Designing a nanobody against a single-stranded DNA-binding protein

The target was a single-stranded DNA-binding protein from Nitrospira. The site lay mostly on its strands, which offered nonpolar side chains such as V17, V26, W55, L88 and Y90 alongside a loop at A84, H85 and T86. Every structure and binding outcome here was computed rather than measured.

Target sequence: MTYAHVELVGRVATTPVCAAVGARRVTNLRVAIDRPIQATRPGHTPPLFLSVCIWDHALDHQLPSLTKGQTVKVTGRLDTRTSAHTGLTYTHVVTDHIELMPPEVHRRAA

Starting nanobody: QVQLQESGGGLVQAGGSLRLSCAASGNTSIIDVVGWYRQAPGKERELVASIAINGRTNYADSVKGRFTISRDNAKNTVYLQMNSLKPEDTAVYYCAALVPLGPYFDPRNPAFYNYWGQGTQVTVSS

The predicted pose of the binder on its target:
Amino acid sequence: MTYAHVELVGRVATTPVCAAVGARRVTNLRVAIDRPIQATRPGHTPPLFLSVCIWDHALDHQLPSLTKGQTVKVTGRLDTRTSAHTGLTYTHVVTDHIELMPPEVHRRAA
Amino acid sequence: QVQLQESGGGLVQAGGSLRLSCAASGNTSIIDVVGWYRQAPGKERELVASIAINGRTNYADSVKGRFTISRDNAKNTVYLQMNSLKPEDTAVYYCAALVPLGPYFDPRNPAFYNYWGQGTQVTVSS
């Protein structure tokens, strides 16, 4: 058996959408992850964008409401699923754990 | 950030036609679905038609055979061709964009749409 485990740190790139799907609630968001400058020339390295879903059981009730622009750490699994409504296929992260990261203070210290 | 701008609304006699346009600007590459919604006075906002980036379309039963949604990728514009218009089609029509936040959404639920235009009035007179 093979699998893909993901750990990422990135910025919430879209306003998270939380809505009911059947008897459960899902929070959908997109996370932007910057790429190292040394890897490419300017203008050739757009951010990596990943779709992330958080089912209600994985959401810590103590976590403040997520908003666009916040830095988050997400762990979970990479999965591919086709929307029943559109037939579009999404590679996305199914969240096991999410936490807010401190503002970019650590980047200035480096 | 995506901005949507509707145009093409107006007053038309029953049986007539209008074409609505929804021009998208900004970071349009993140949009997977564009929907046309309408809201008549005293009624809830309802999906009229949607088009996904792969070309798949959906229509409300009340407009099937009369309305056609299409897109021009070069212009980042989605069109709603409305034929055989009836007085019950009178409403404010809104363009909305759904960003690919994952596979778990319903295009008929407006809560999943991230960006909305300001709306354009369509009035169909007897």

Numbering runs sequentially along each chain, without an antibody scheme, and all mutations were in the nanobody. At the start, its CDR3 lay across the strands and reached the loop, CDR2 touched target T86 and L88, and CDR1 hydrogen-bonded to target Y90. Each design was built on the current lead and compared with it.

The first design combined A111L and F112Y, and the bottom line was poorer predicted binding. F112 had packed against target V17 and A19, whereas tyrosine only grazed A19. Leucine at 111 lost even alanine's light touch. A hydroxyl may suit this nonpolar patch poorly, though either mutation could have been responsible.

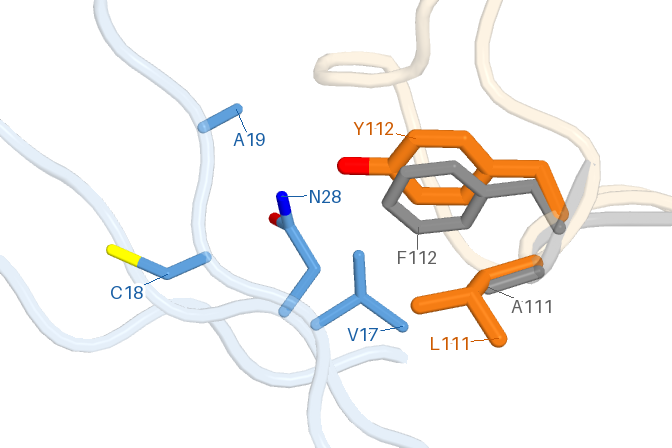
A111L and F112Y near target V17 and A19, with the old binder overlaid on the new pose, old side chains gray, new ones orange and target residues blue. Only one of the repeated predictions is pictured each time, with dashes for its possible hydrogen bonds; the text follows the consensus of the predictions, so the two can differ.

The P100T, Y104F and N114D variant was predicted to bind less strongly. Threonine kept proline's contact with target Y90, and D114 brushed target T14. F104 packed more widely than tyrosine but lost the backbone hydrogen bond to target N28. Losing proline's rigidity may also have unsettled CDR3.

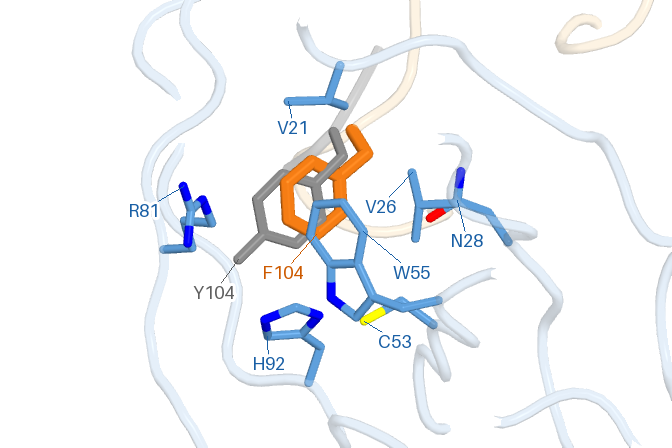
Y104F among target V26, N28, W55, R81 and H92.

The change to I53L, G102D and F112W seemed to hurt predicted binding badly. I53 had rested on target L88, G102 had lain close to target S51 and Y90, and F112 had covered target V17 and A19. The variant could not be placed reliably, so crowding by the larger residues was only a guess.

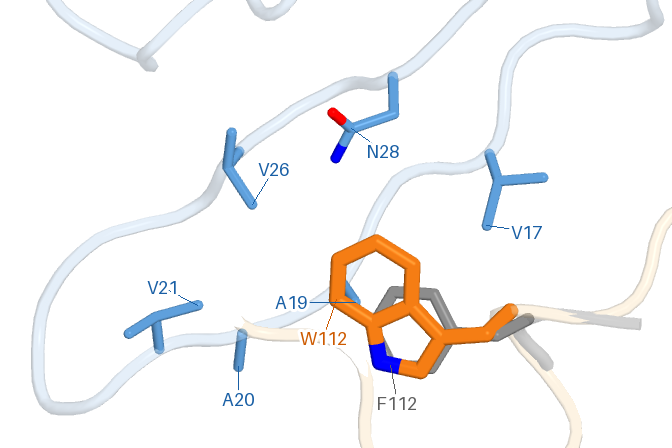
F112W beside target V17, A19, V21 and V26.

Under L101V and Y104F, predicted binding improved. In CDR3, the shorter valine gave up target T14 and V17, kept N28 and L29, and gained a backbone hydrogen bond to target S51. F104 held tyrosine's contacts with target V26, C53, W55 and R81, including the backbone bond to N28, and added H92. The hydroxyl thus looked dispensable, and valine perhaps let the loop sit closer. This design became the current lead.

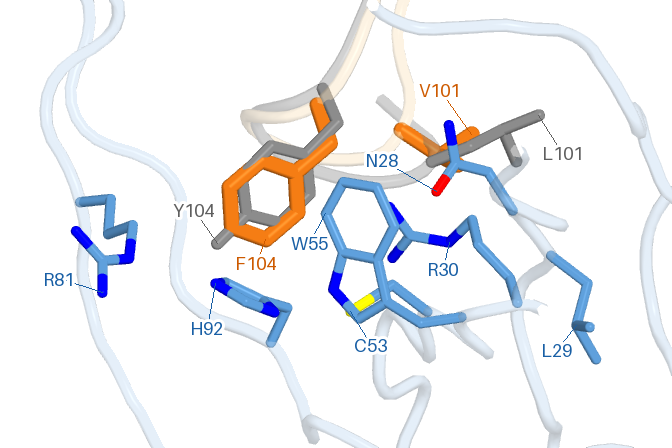
L101V and Y104F with target N28, L29, C53, W55 and H92.

I30N, V33I and R56K together were a predicted improvement. In CDR1, the longer I33 packed on target T86, which valine had only grazed, although binder A52 lost that contact. K56 preserved arginine's hydrogen bond to the backbone of target A84, and position 30 stayed off the interface. Better packing was a plausible explanation, and all three mutations were carried forward.

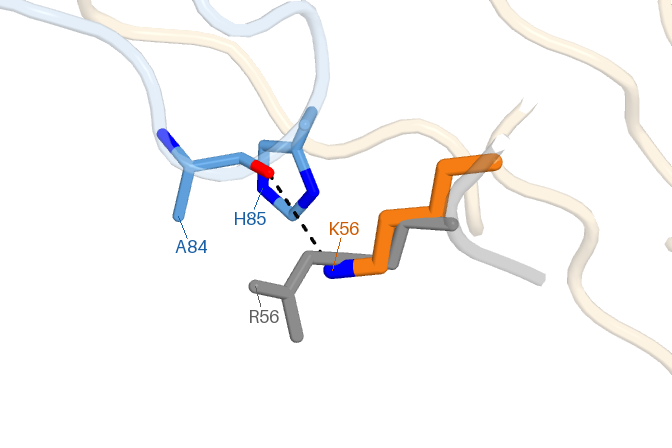
R56K beside target A84 and H85.

P103L with D106G left the nanobody a far weaker binder in the prediction. P103 had nestled against target R81, Y90 and H92, while D106 had skimmed target A20 and V21. No trustworthy pose emerged. Removing a proline and adding a glycine could both have loosened CDR3.

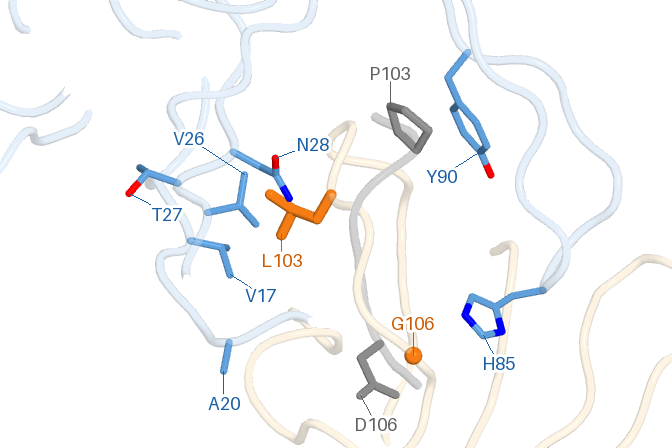
P103L and D106G overlaid on the earlier pose, near target A20, V26, N28 and Y90.

For D32W, G102L and F105N, the bottom line was much poorer predicted binding. The mutations removed D32's hydrogen-bonding group for target Y90, added bulk at the glycine, and replaced the ring lying on target S83, H85 and T86. With no dependable pose, their effects could not be separated.

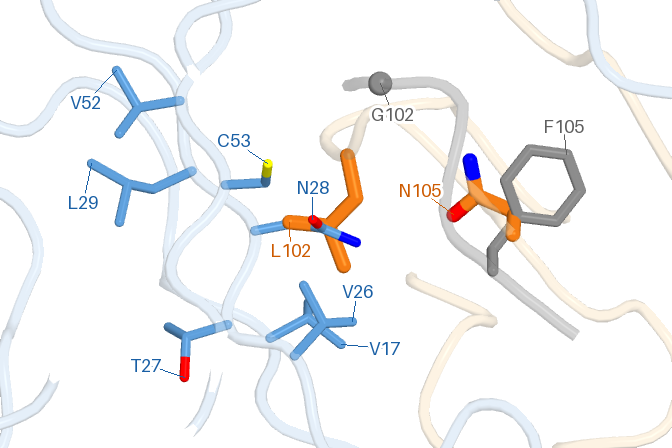
G102L and F105N overlaid on the earlier pose, near target V26, N28 and C53.

The P103W and F105A variant was expected to bind far less strongly. Tryptophan reached target W55 and T82 and made a backbone hydrogen bond to S83, but left Y90. Alanine scarcely touched the target loop. The pose shifted, and binder V101 lost its bond to target S51, suggesting that the new contacts came at the expense of the overall fit.

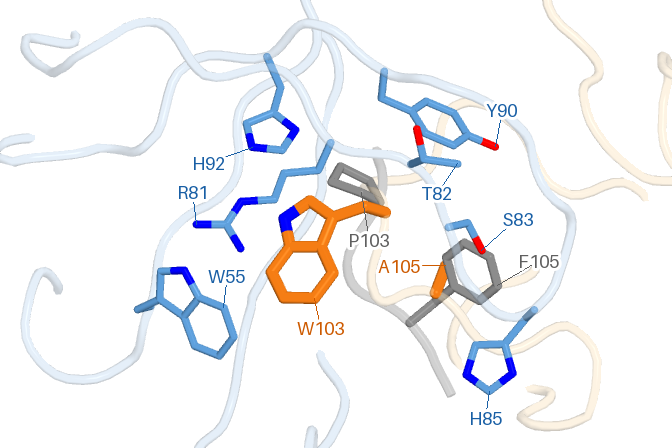
P103W and F105A among target W55, R81, S83, H85 and Y90.

The V34M and N58Y change seemed to help predicted binding. N58, in CDR2, had made no lasting contact, but tyrosine both packed on target H85 and hydrogen-bonded to it, as a long ring with a polar tip can. Binder F105 regained a backbone bond to H85, and A52 returned to target T86, while V101 traded its bond to target S51 for packing. Y58 was the likelier contributor, though M34 might have acted indirectly from off the interface. Both entered the current lead.

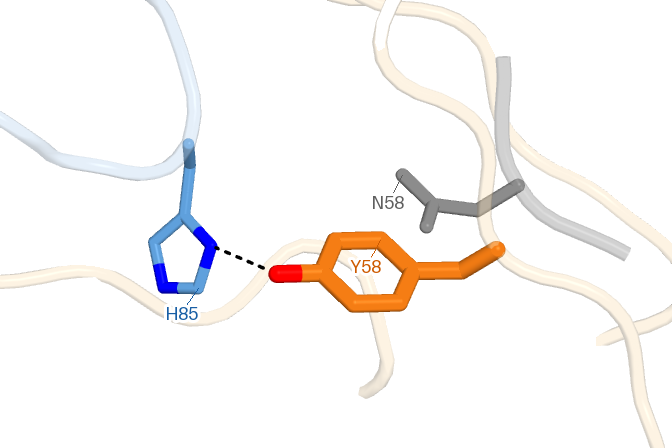
N58Y beside target H85.

Predicted binding under A52Y and P103Q was severely impaired. A52 had fitted against target T86, and P103 against target R81, Y90 and H92. No reliable complex was obtained, but tyrosine may have been too large, or glutamine too flexible.

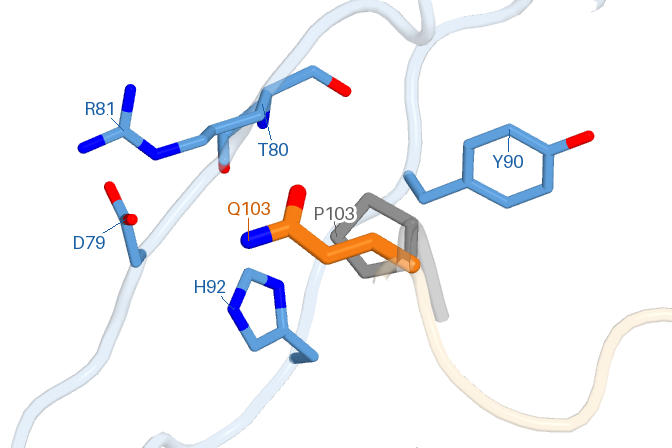
P103Q near target R81, Y90 and H92.

V99A with F105V was a predicted impairment, and a large one. Position 99 made no stable contact either way. F105 had spanned target S83, H85, T86 and Y90, whereas valine only brushed S83 and H85 and lost the backbone bond. Binder Y58 also let go of H85, hinting that the two rings supported each other's hold on the loop.

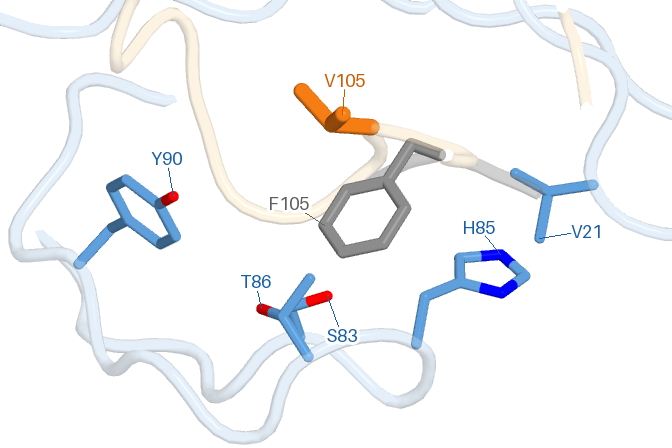
F105V with target S83, H85, T86 and Y90.

I53S, V99A and F105V left the nanobody a weaker predicted binder. Serine barely reached target L88, where isoleucine had packed, and V105 and Y58 again failed to grip target H85. Adding I53S made the loss smaller than in the previous design. A new backbone bond from binder P100 to target R30 may have compensated, though how serine would cause that was unclear.

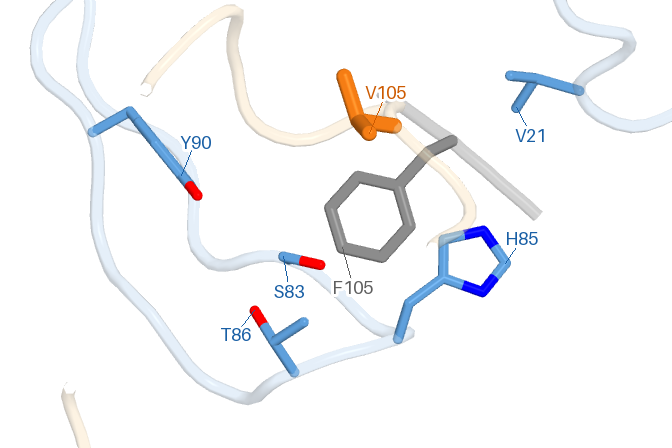
F105V, in the design carrying I53S, near target S83, H85 and Y90.

The bottom line on D32N and F105I was far poorer predicted binding. N32 lay on target T86 instead of hydrogen-bonding to Y90, perhaps because a neutral amide is a weaker acceptor than a carboxylate. I105 kept its hold on target H85 but lost S83, T86 and Y90. Binder P100 also slipped off target Y90.

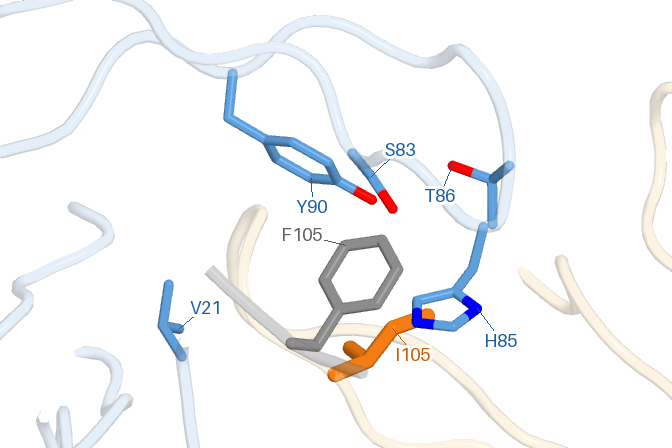
F105I beside target S83, H85, T86 and Y90.

The N54S and N109L variant was predicted to bind much less strongly. In CDR2, serine hydrogen-bonded to the backbone of target H85 rather than T86. In CDR3, leucine could not replace asparagine's bond to the backbone of target A20. Binder F105 lost its bond to H85 too, so the amides may have helped to position the loops.

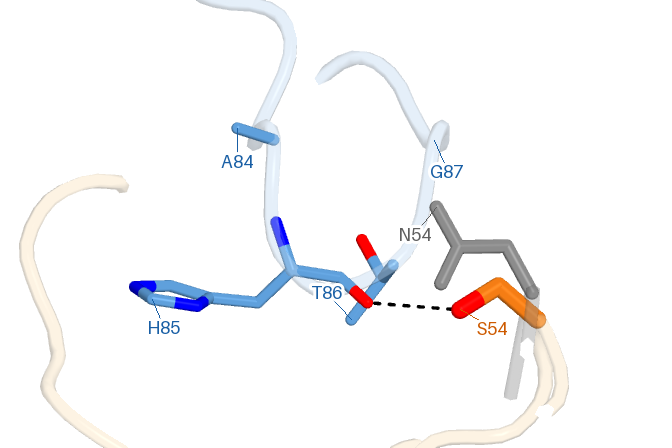
N54S beside target H85, T86 and G87.

The D32F and F105V change seemed to hurt predicted binding greatly. It removed both the carboxylate bonded to target Y90 and the ring packed against it. The model found no convincing pose, so a shared loss at Y90 remained an inference.

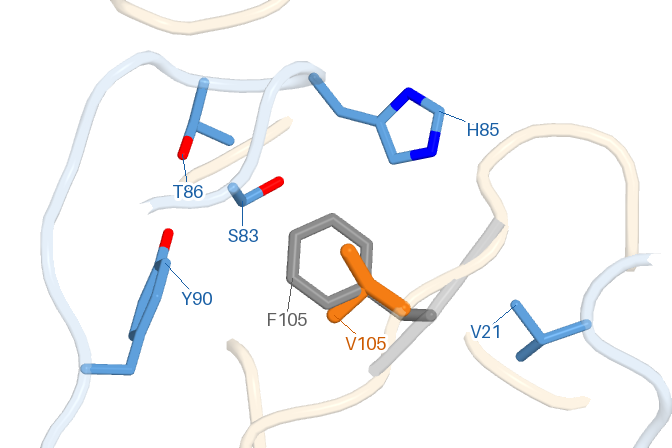
F105V overlaid on the earlier pose, near target S83, H85 and Y90.

Under G102V and F112Y, predicted binding was heavily impaired. G102 had lain near target S51, Y90 and H92, and F112 had covered target V17, A19, A20, V21 and V26. The pose was too uncertain to interpret, but like the earlier replacements, these added bulk at 102 and polarity at 112.

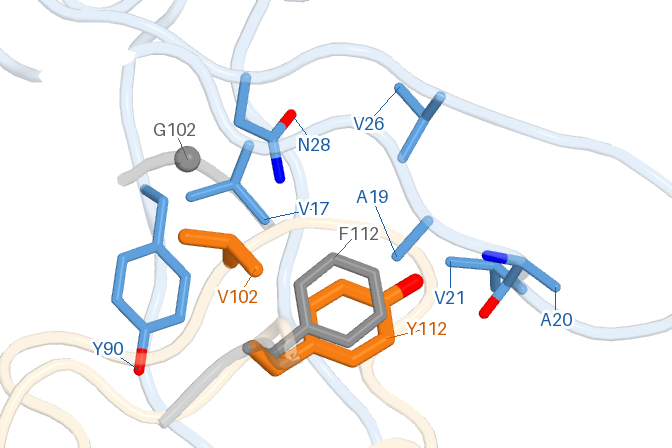
G102V and F112Y overlaid on the earlier pose, near target V17, A19, V26 and Y90.

The best design overall carried I30N, V33I, V34M, R56K, N58Y, L101V and Y104F. It was predicted to bind far better than the starting nanobody, with a confidently modelled interface.

Final nanobody: QVQLQESGGGLVQAGGSLRLSCAASGNTSNIDIMGWYRQAPGKERELVASIAINGKTYYADSVKGRFTISRDNAKNTVYLQMNSLKPEDTAVYYCAALVPVGPFFDPRNPAFYNYWGQGTQVTVSS

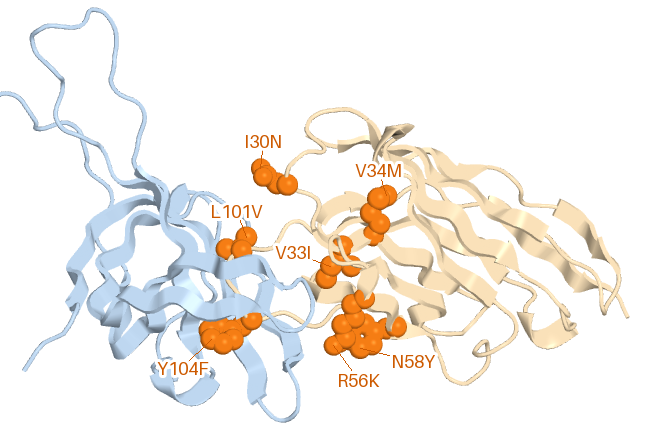
The final complex, with the target pale blue, the nanobody pale orange and the mutated side chains as orange spheres.

The predictions favored a CDR3 that laid nonpolar side chains across the target's strands: V101 on target N28 and L29, P103 on R81, Y90 and H92, F104 on V26, C53 and W55, and F112 on the patch around V17 and A19. They favored holding the target loop with aromatic rings at binder 58 and 105, and with I33, a small A52 and N54 around target T86. Binder D32 and N109 supplied hydrogen bonds to target Y90 and the A20 backbone.

The predictions argued against shrinking F105, replacing P103, giving G102 a side chain, putting a larger, more polar ring at 112, or removing the charge at 32. Since these mutations always came with others, those warnings rested on recurring patterns rather than isolated effects.